The target is glutaredoxin C4 from Mesangiospermae.

Target sequence: MKMLRWSMFITLTLLTVLPFLFENGTEASNSASAFVQNAIYSNRITIFSKSYCPYCLRAKRVFVELNEQPFVIELDLRDDGYQIQGVLLDLIGRRTVPQVFVYGKHIGGSDDLSAAVQSGELQKLLKSS

Starting binder sequence: SKEELLKKIDIQMIKYNIELQMTIATYYEMKKIYEELIKLAFKNGDDEEFERLKLESKKFEIKMKIKGIKILIKMIILMIIANN

A model of the two together, with the target as the first chain:
Amino acid sequence: MKMLRWSMFITLTLLTVLPFLFENGTEASNSASAFVQNAIYSNRITIFSKSYCPYCLRAKRVFVELNEQPFVIELDLRDDGYQIQGVLLDLIGRRTVPQVFVYGKHIGGSDDLSAAVQSGELQKLLKSS
Amino acid sequence: SKEELLKKIDIQMIKYNIELQMTIATYYEMKKIYEELIKLAFKNGDDEEFERLKLESKKFEIKMKIKGIKILIKMIILMIIANN
């Protein structure tokens, strides 16, 4: 009766099978989620951006003209850029750039930022501390 | 004979274990390849290829996990037969 010698094969099989079956092929990782949270809440102004995007350049210029230094994350220049985009999709429901945050509050993209400038709401947020 | 049956079951269990380990190894190697291709499509701004690769990668993951589960079920059935 040789059934007990299979116990080693079964044990080794389960050690390889369980990680395989329960692994999420995740876009959003714990490190990308932690990075996004830190970027949003440790900085007055955070812009998720792509270096070649004209709308992103426009968003950066808004803050330069207000004498503000935004924390800019260039998704296309990072190895984990698509993972960060996935975190943003889960967090705010959008994958587009730019995405602007001020004091942790999501302002939105380029059009939303322009509206916030015109209404004076952006300037009001920047004065609160 | 019972002894002959148990020997055939032992051989088949080894074959299923090899097939399962090959399936798992193939999954992890292809996962690495998909991750690199997805990263490249993202950096190039190729949105169509990016979305295609993400969908293809997810379909492959599901297919490989189903294949692994089917092999495990066959191994469990053989163990039940061997104990009876």

Every structure and binding outcome here comes from computation rather than experiment.

## Trial 1

Isoleucine in place of Asp10 and asparagine in place of Phe50, introduced into the starting binder, shift predicted binding very unfavorably. Asp10, on the binder's first helix, had a salt bridge to target Arg5 and a hydrogen bond to target Trp6; Phe50, on the second, lay against target Tyr82. The mutant cannot be placed reliably on the target, and neither mutation can be singled out.

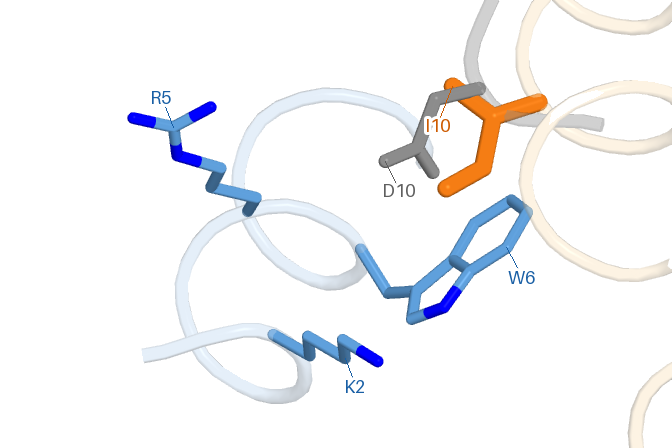
Isoleucine (orange) in place of Asp10 (gray), with target Lys2, Arg5 and Trp6 (blue). The close-ups each come from a single predicted structure, whose polar contacts are dashed; only those that persist from model to model count as bonds in the text.

## Trial 2

The short version for methionine in place of Glu51 and tyrosine in place of Lys54: better predicted binding. On the second helix, Met51 trades a salt bridge for packing against target Leu89 and Arg95. Lys54 had no lasting contact, whereas tyrosine covers target Gly86, Leu89 and Asp90, hydrogen-bonding to Asp90 and the Gly86 backbone. Both mutations enter the running best.

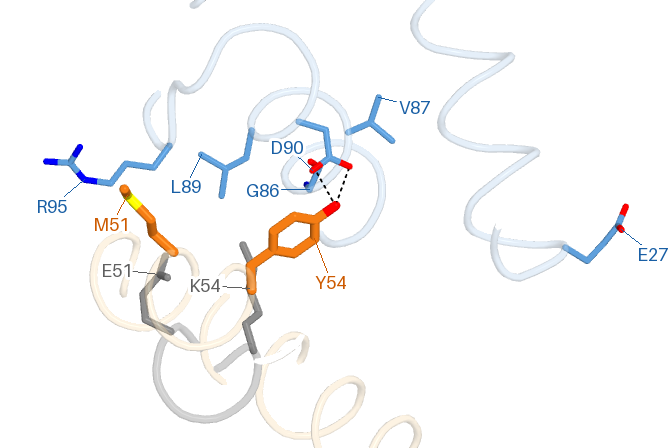
Tyrosine in place of Lys54 and methionine in place of Glu51, with target Gly86, Leu89, Asp90 and Arg95.

## Trial 3

In this binder, aspartate in place of Ala82 hardly alters predicted binding. Unlike alanine, it reaches target Lys2, Arg5 and Trp6 from the second helix's end, forming a salt bridge and hydrogen bonds. These may only repay the cost of shedding water. Alanine stays.

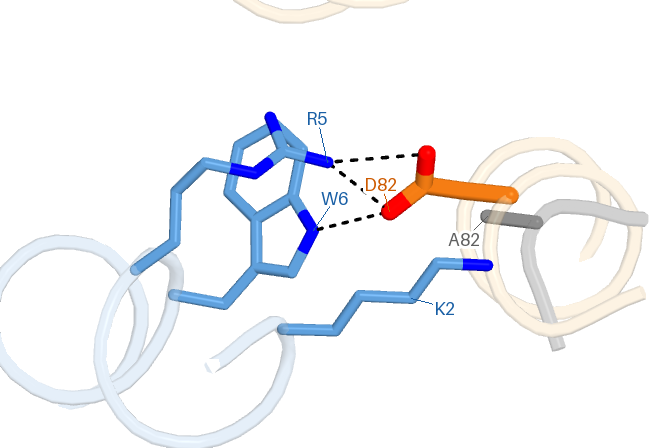
Aspartate in place of Ala82, with target Lys2, Arg5 and Trp6.

## Trial 4

The mutant with tryptophan in place of Glu48 is predicted to be affinity-neutral. This second-helix position loses its salt bridge to target Arg95 but still rests against it, so aromatic packing may substitute for charge pairing. Glutamate stays.

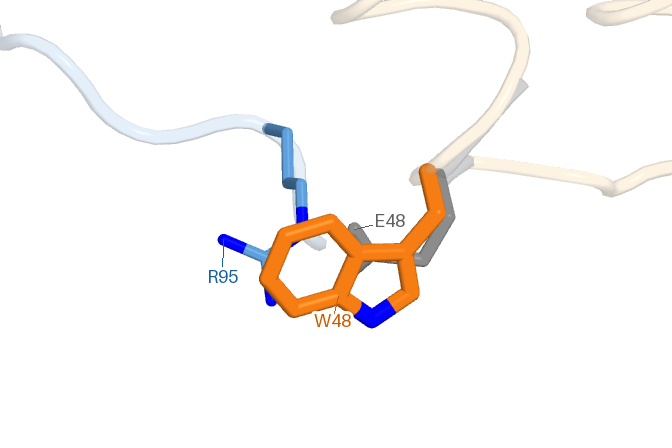
Tryptophan in place of Glu48, with target Arg95.

## Trial 5

Tryptophan in place of Ala82 and aspartate in place of Asn83, added to the running best, leave computed binding about where it was. Trp82 gains contact with target Lys2, Arg5 and Trp6, while position 83 remains disengaged. Extra contact at this end again seems to buy little, and neither mutation is kept.

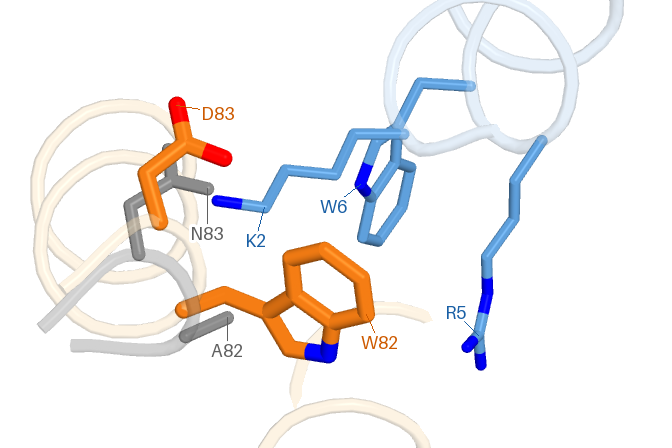
Tryptophan in place of Ala82 and aspartate in place of Asn83, with target Lys2, Arg5 and Trp6.

## Trial 6

For glutamate in place of Lys59 and glutamine in place of Asn84, the prediction is essentially no change. Neither the second-helix position nor the terminal one steadily touches the target, before or after. Binder Tyr28 loses its hydrogen bond to target Glu23, apparently cheaply. The running best stands.

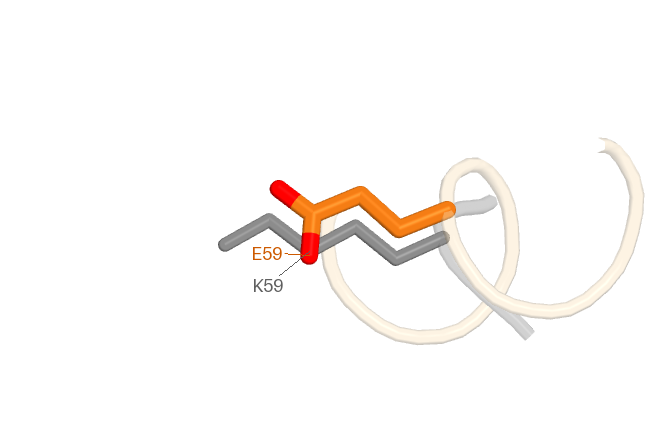
Glutamate in place of Lys59, with no target residue near enough to draw.

## Trial 7

In this binder, tyrosines in place of Phe42 and Phe50 reduce predicted binding. Phe42, on the first helix, nestled among target Leu75, Asp76, Gly81, Tyr82 and Gln85, and Phe50 against target Tyr82, Gln85 and Gly86. Both tyrosines gain hydrogen bonds to the target backbone but pack less widely, and binder Asp47 loses its links to target Lys50 and Gln85. The hydroxyls may disturb a close fit; both mutations are dropped.

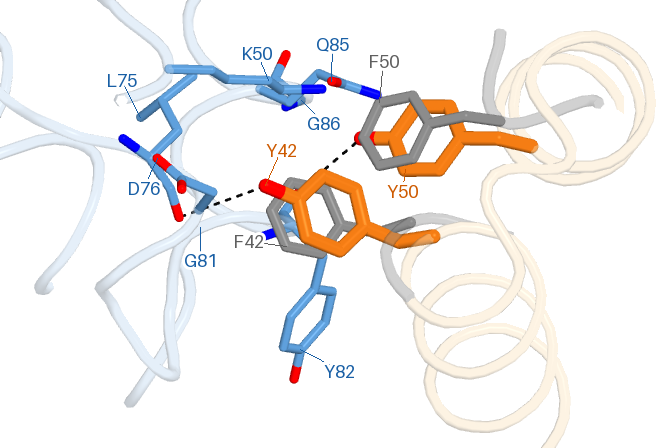
Tyrosines in place of Phe42 and Phe50, with target Leu75, Tyr82, Gln85 and Gly86.

## Trial 8

Tyrosine in place of Leu72 is classed as affinity-enhancing in the predictions. From the second helix, leucine reached only target Val17. Tyrosine also lies against target Ile10 and Leu14 and hydrogen-bonds to the Ile10 backbone. Its larger ring plausibly covers this hydrophobic helix face better. It is carried forward, although binder Asn17 loses its hydrogen bond to target Thr13.

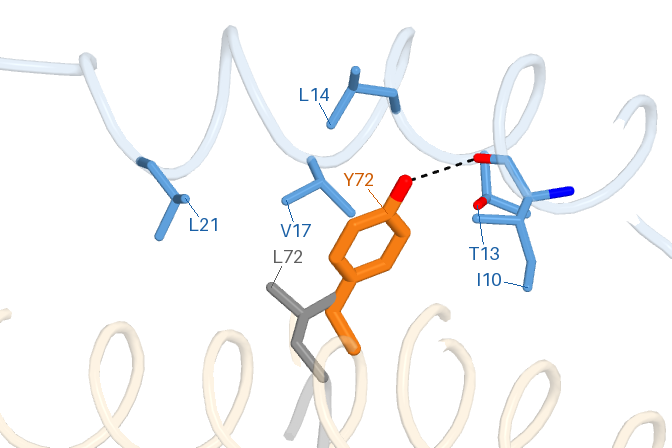
Tyrosine in place of Leu72, with target Ile10, Leu14 and Val17.

## Trial 9

Lysine in place of Glu48 and leucine in place of Tyr72, put into the running best, shift modelled binding unfavorably. Lys48 only grazes target Arg95, a like charge, and the salt bridge disappears. Leu72 retreats to target Val17 alone. Undoing the previous gain could explain the decline by itself, so lysine's share is uncertain. Neither is kept.

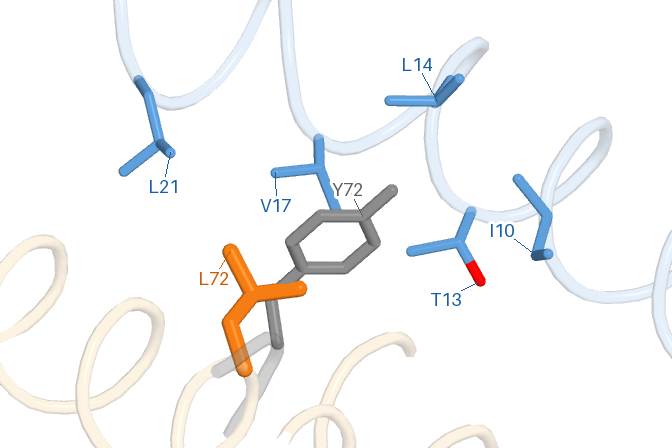
Leucine in place of Tyr72, with target Ile10, Leu14 and Val17.

## Trial 10

The short version for glutamate in place of Met51: likely no change in computed binding. Glutamate keeps contact with target Leu89 and Arg95 and restores its salt bridge to the latter, while binder Glu48 loses its own. This reversal suggests that Tyr54 supplied most of the gain in trial 2. Methionine stays.

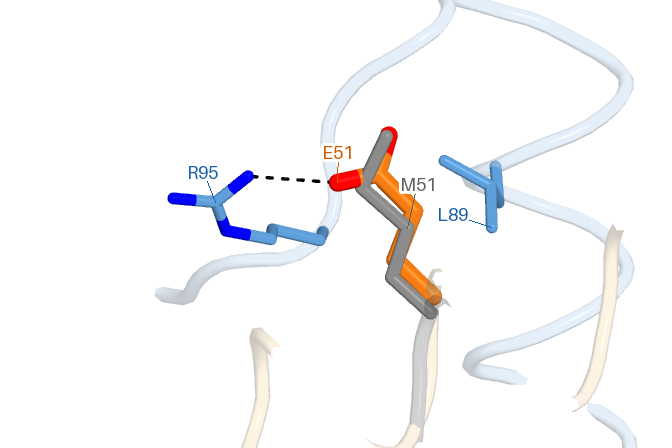
Glutamate in place of Met51, with target Leu89 and Arg95.

## Trial 11

In this binder, aspartate in place of Glu35 and asparagine in place of Ile38 sharply reduce predicted binding. The contacts do not explain it: position 35 still hydrogen-bonds to target Tyr82, and position 38 still just brushes that ring. Both new residues are poorer helix formers and might unsettle the first helix. They are discarded.

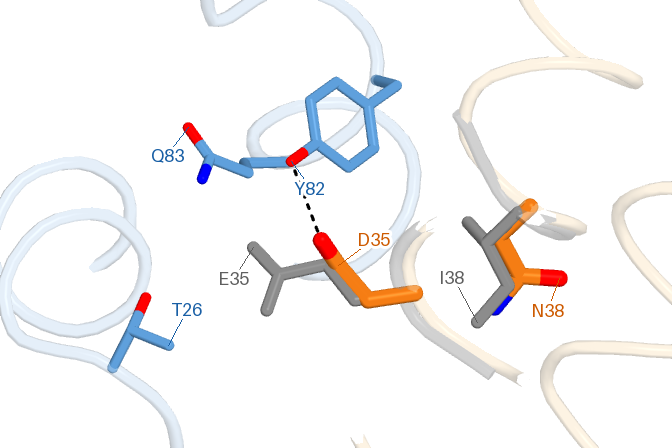
Aspartate in place of Glu35 and asparagine in place of Ile38, with target Thr26, Tyr82 and Gln83.

## Trial 12

The mutant with aspartate in place of Glu48 and serine in place of Ile69 is computed to be affinity-neutral. Aspartate preserves the salt bridge to target Arg95. Serine, on the second helix, gives up most of isoleucine's contact with target Leu21, which hints that this contact is dispensable. Neither mutation is adopted.

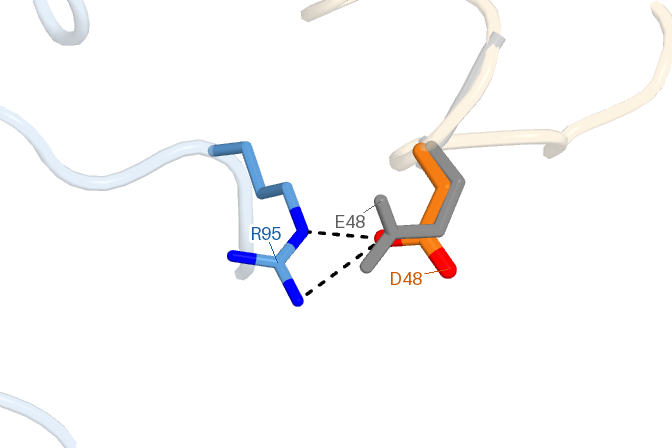
Aspartate in place of Glu48, with target Arg95.

## Trial 13

Tryptophan in place of Phe42, introduced into the running best, shifts predicted binding very unfavorably. The ring keeps target Gly81, Tyr82 and Gln85 and reaches Lys50, but loses Leu75 and Asp76. Binder Asp47 also loses its hydrogen bond to target Gln85. The site probably fits phenylalanine too closely to welcome a larger ring. Phe42 stays.

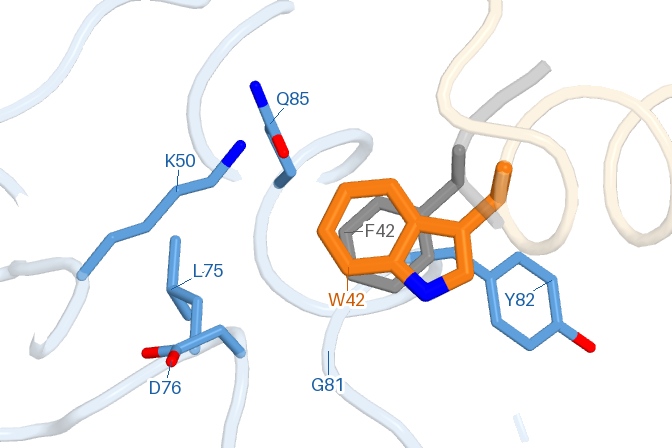
Tryptophan in place of Phe42, with target Lys50, Leu75, Asp76, Tyr82 and Gln85.

## Trial 14

For aspartate in place of Tyr27 and methionine in place of Tyr72, the prediction is worse binding. On the first helix, position 27 keeps target Phe20 but loses target Glu23. Met72, like leucine, reaches only target Val17. That fits a preference for tyrosine's reach, though Asp27 may contribute. Both are dropped.

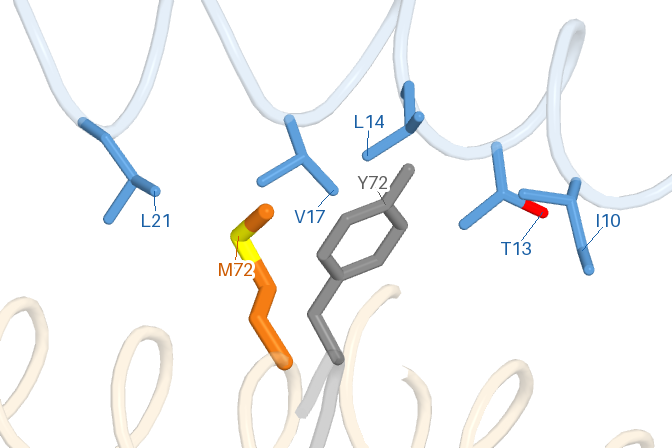
Methionine in place of Tyr72, with target Ile10, Leu14 and Val17.

## Trial 15

In this binder, glutamine in place of Asn17 and arginine in place of Lys31 boost predicted binding. Both sit on the first helix. Gln17 stays against target Phe9 and recovers the hydrogen bond to target Thr13, plausibly through its extra length. Arg31 gives up lysine's salt bridge to target Glu23 and merely skims target Gly25. Credit cannot be divided, and both join the running best.

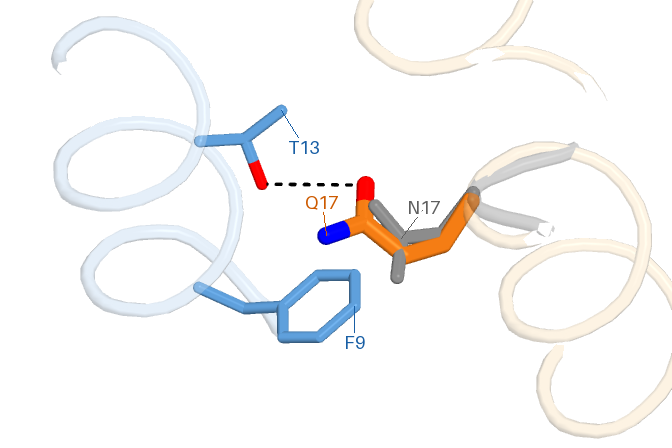
Glutamine in place of Asn17, with target Phe9 and Thr13.

## Trial 16

Valine in place of Ile69 is classed as neutral for predicted affinity. It is slightly smaller but similarly branched and nonpolar, and it maintains the contact with target Leu21. Together with the serine variant, this suggests a tolerant position. Isoleucine stays.

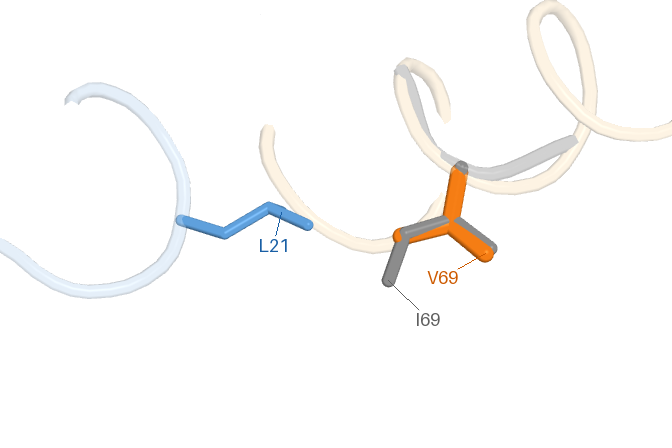
Valine in place of Ile69, with target Leu21.

## Trial 17

Glutamate in place of Gln17 and tyrosine in place of Phe42, added to the running best, shift computed binding very unfavorably. Glu17 retains the hydrogen bond to target Thr13 but brings charge to a largely nonpolar surface. Tyr42 again trades packing against target Leu75 and Asp76 for a backbone hydrogen bond, and binder Asp47 loses its target contacts. Either mutation could be responsible, and neither is kept.

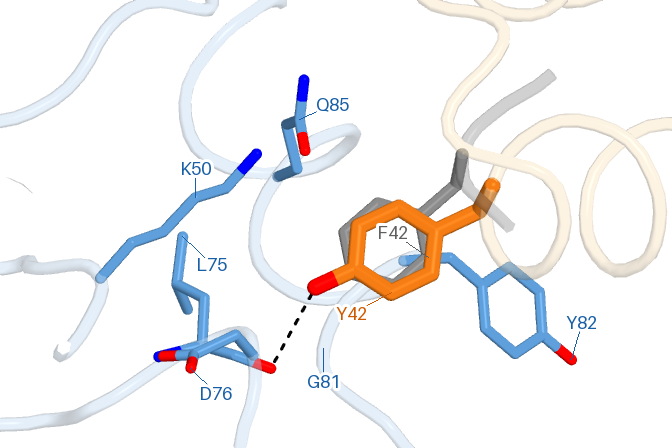
Tyrosine in place of Phe42, with target Lys50, Leu75, Asp76, Tyr82 and Gln85.

## Trial 18

The short version for glutamate in place of Asp10 and proline in place of Lys58: worse expected binding. Glu10 keeps the salt bridge to target Arg5 but loses the hydrogen bond to target Trp6. Pro58 forfeits only a faint contact with target Asp90, yet proline lacks a backbone hydrogen-bond donor and may distort the second helix. Both are discarded.

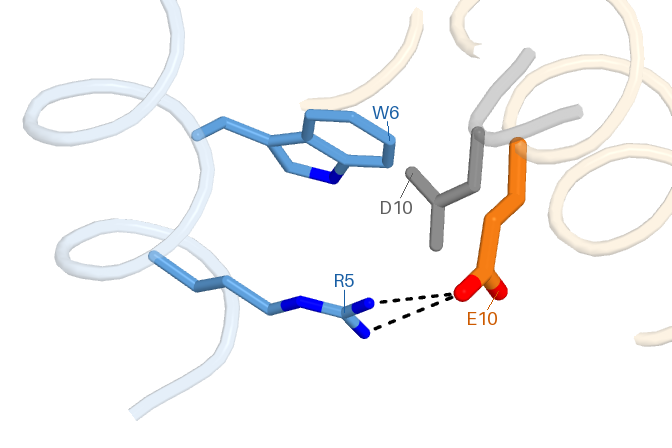
Glutamate in place of Asp10, with target Arg5 and Trp6.

## The final design

The best design comes from trial 15 and carries Gln17, Arg31, Met51, Tyr54 and Tyr72. Its interface is confidently modelled, and its predicted binding is far better than the starting binder's.

Final binder sequence: SKEELLKKIDIQMIKYQIELQMTIATYYEMRKIYEELIKLAFKNGDDEEFMRLYLESKKFEIKMKIKGIKIYIKMIILMIIANN

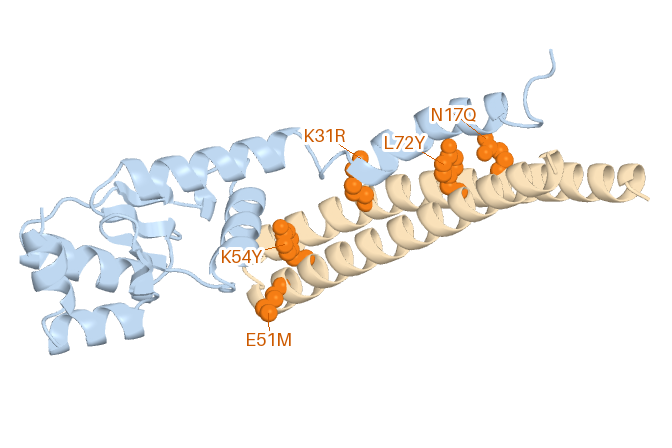
The final complex, with the target pale blue, the binder pale orange and side chains that differ from the start as orange spheres.

## What this target wants

The predictions favor a binder that covers two regions. Along the target's N-terminal helix, they favor tyrosine at binder position 72, spanning target Ile10, Leu14 and Val17. Nearby, the best design supplies polar partners: Gln17 for target Thr13, and Asp10 for target Arg5 and Trp6. Around target Tyr82 to Asp90, they favor phenylalanine at binder position 42 and, by inference, tyrosine at 54, alongside the retained Phe50.

Binder positions 48, 51, 69 and 82 accept some variety with little predicted effect. The predictions argue against tryptophan at 42 and leucine at 72. Paired mutations also cast suspicion on tyrosine at 42, methionine at 72, and poor helix formers at 35, 38 and 58. A new hydrogen bond appears most useful here when it comes with broader packing, and is a poor exchange for packing already in place.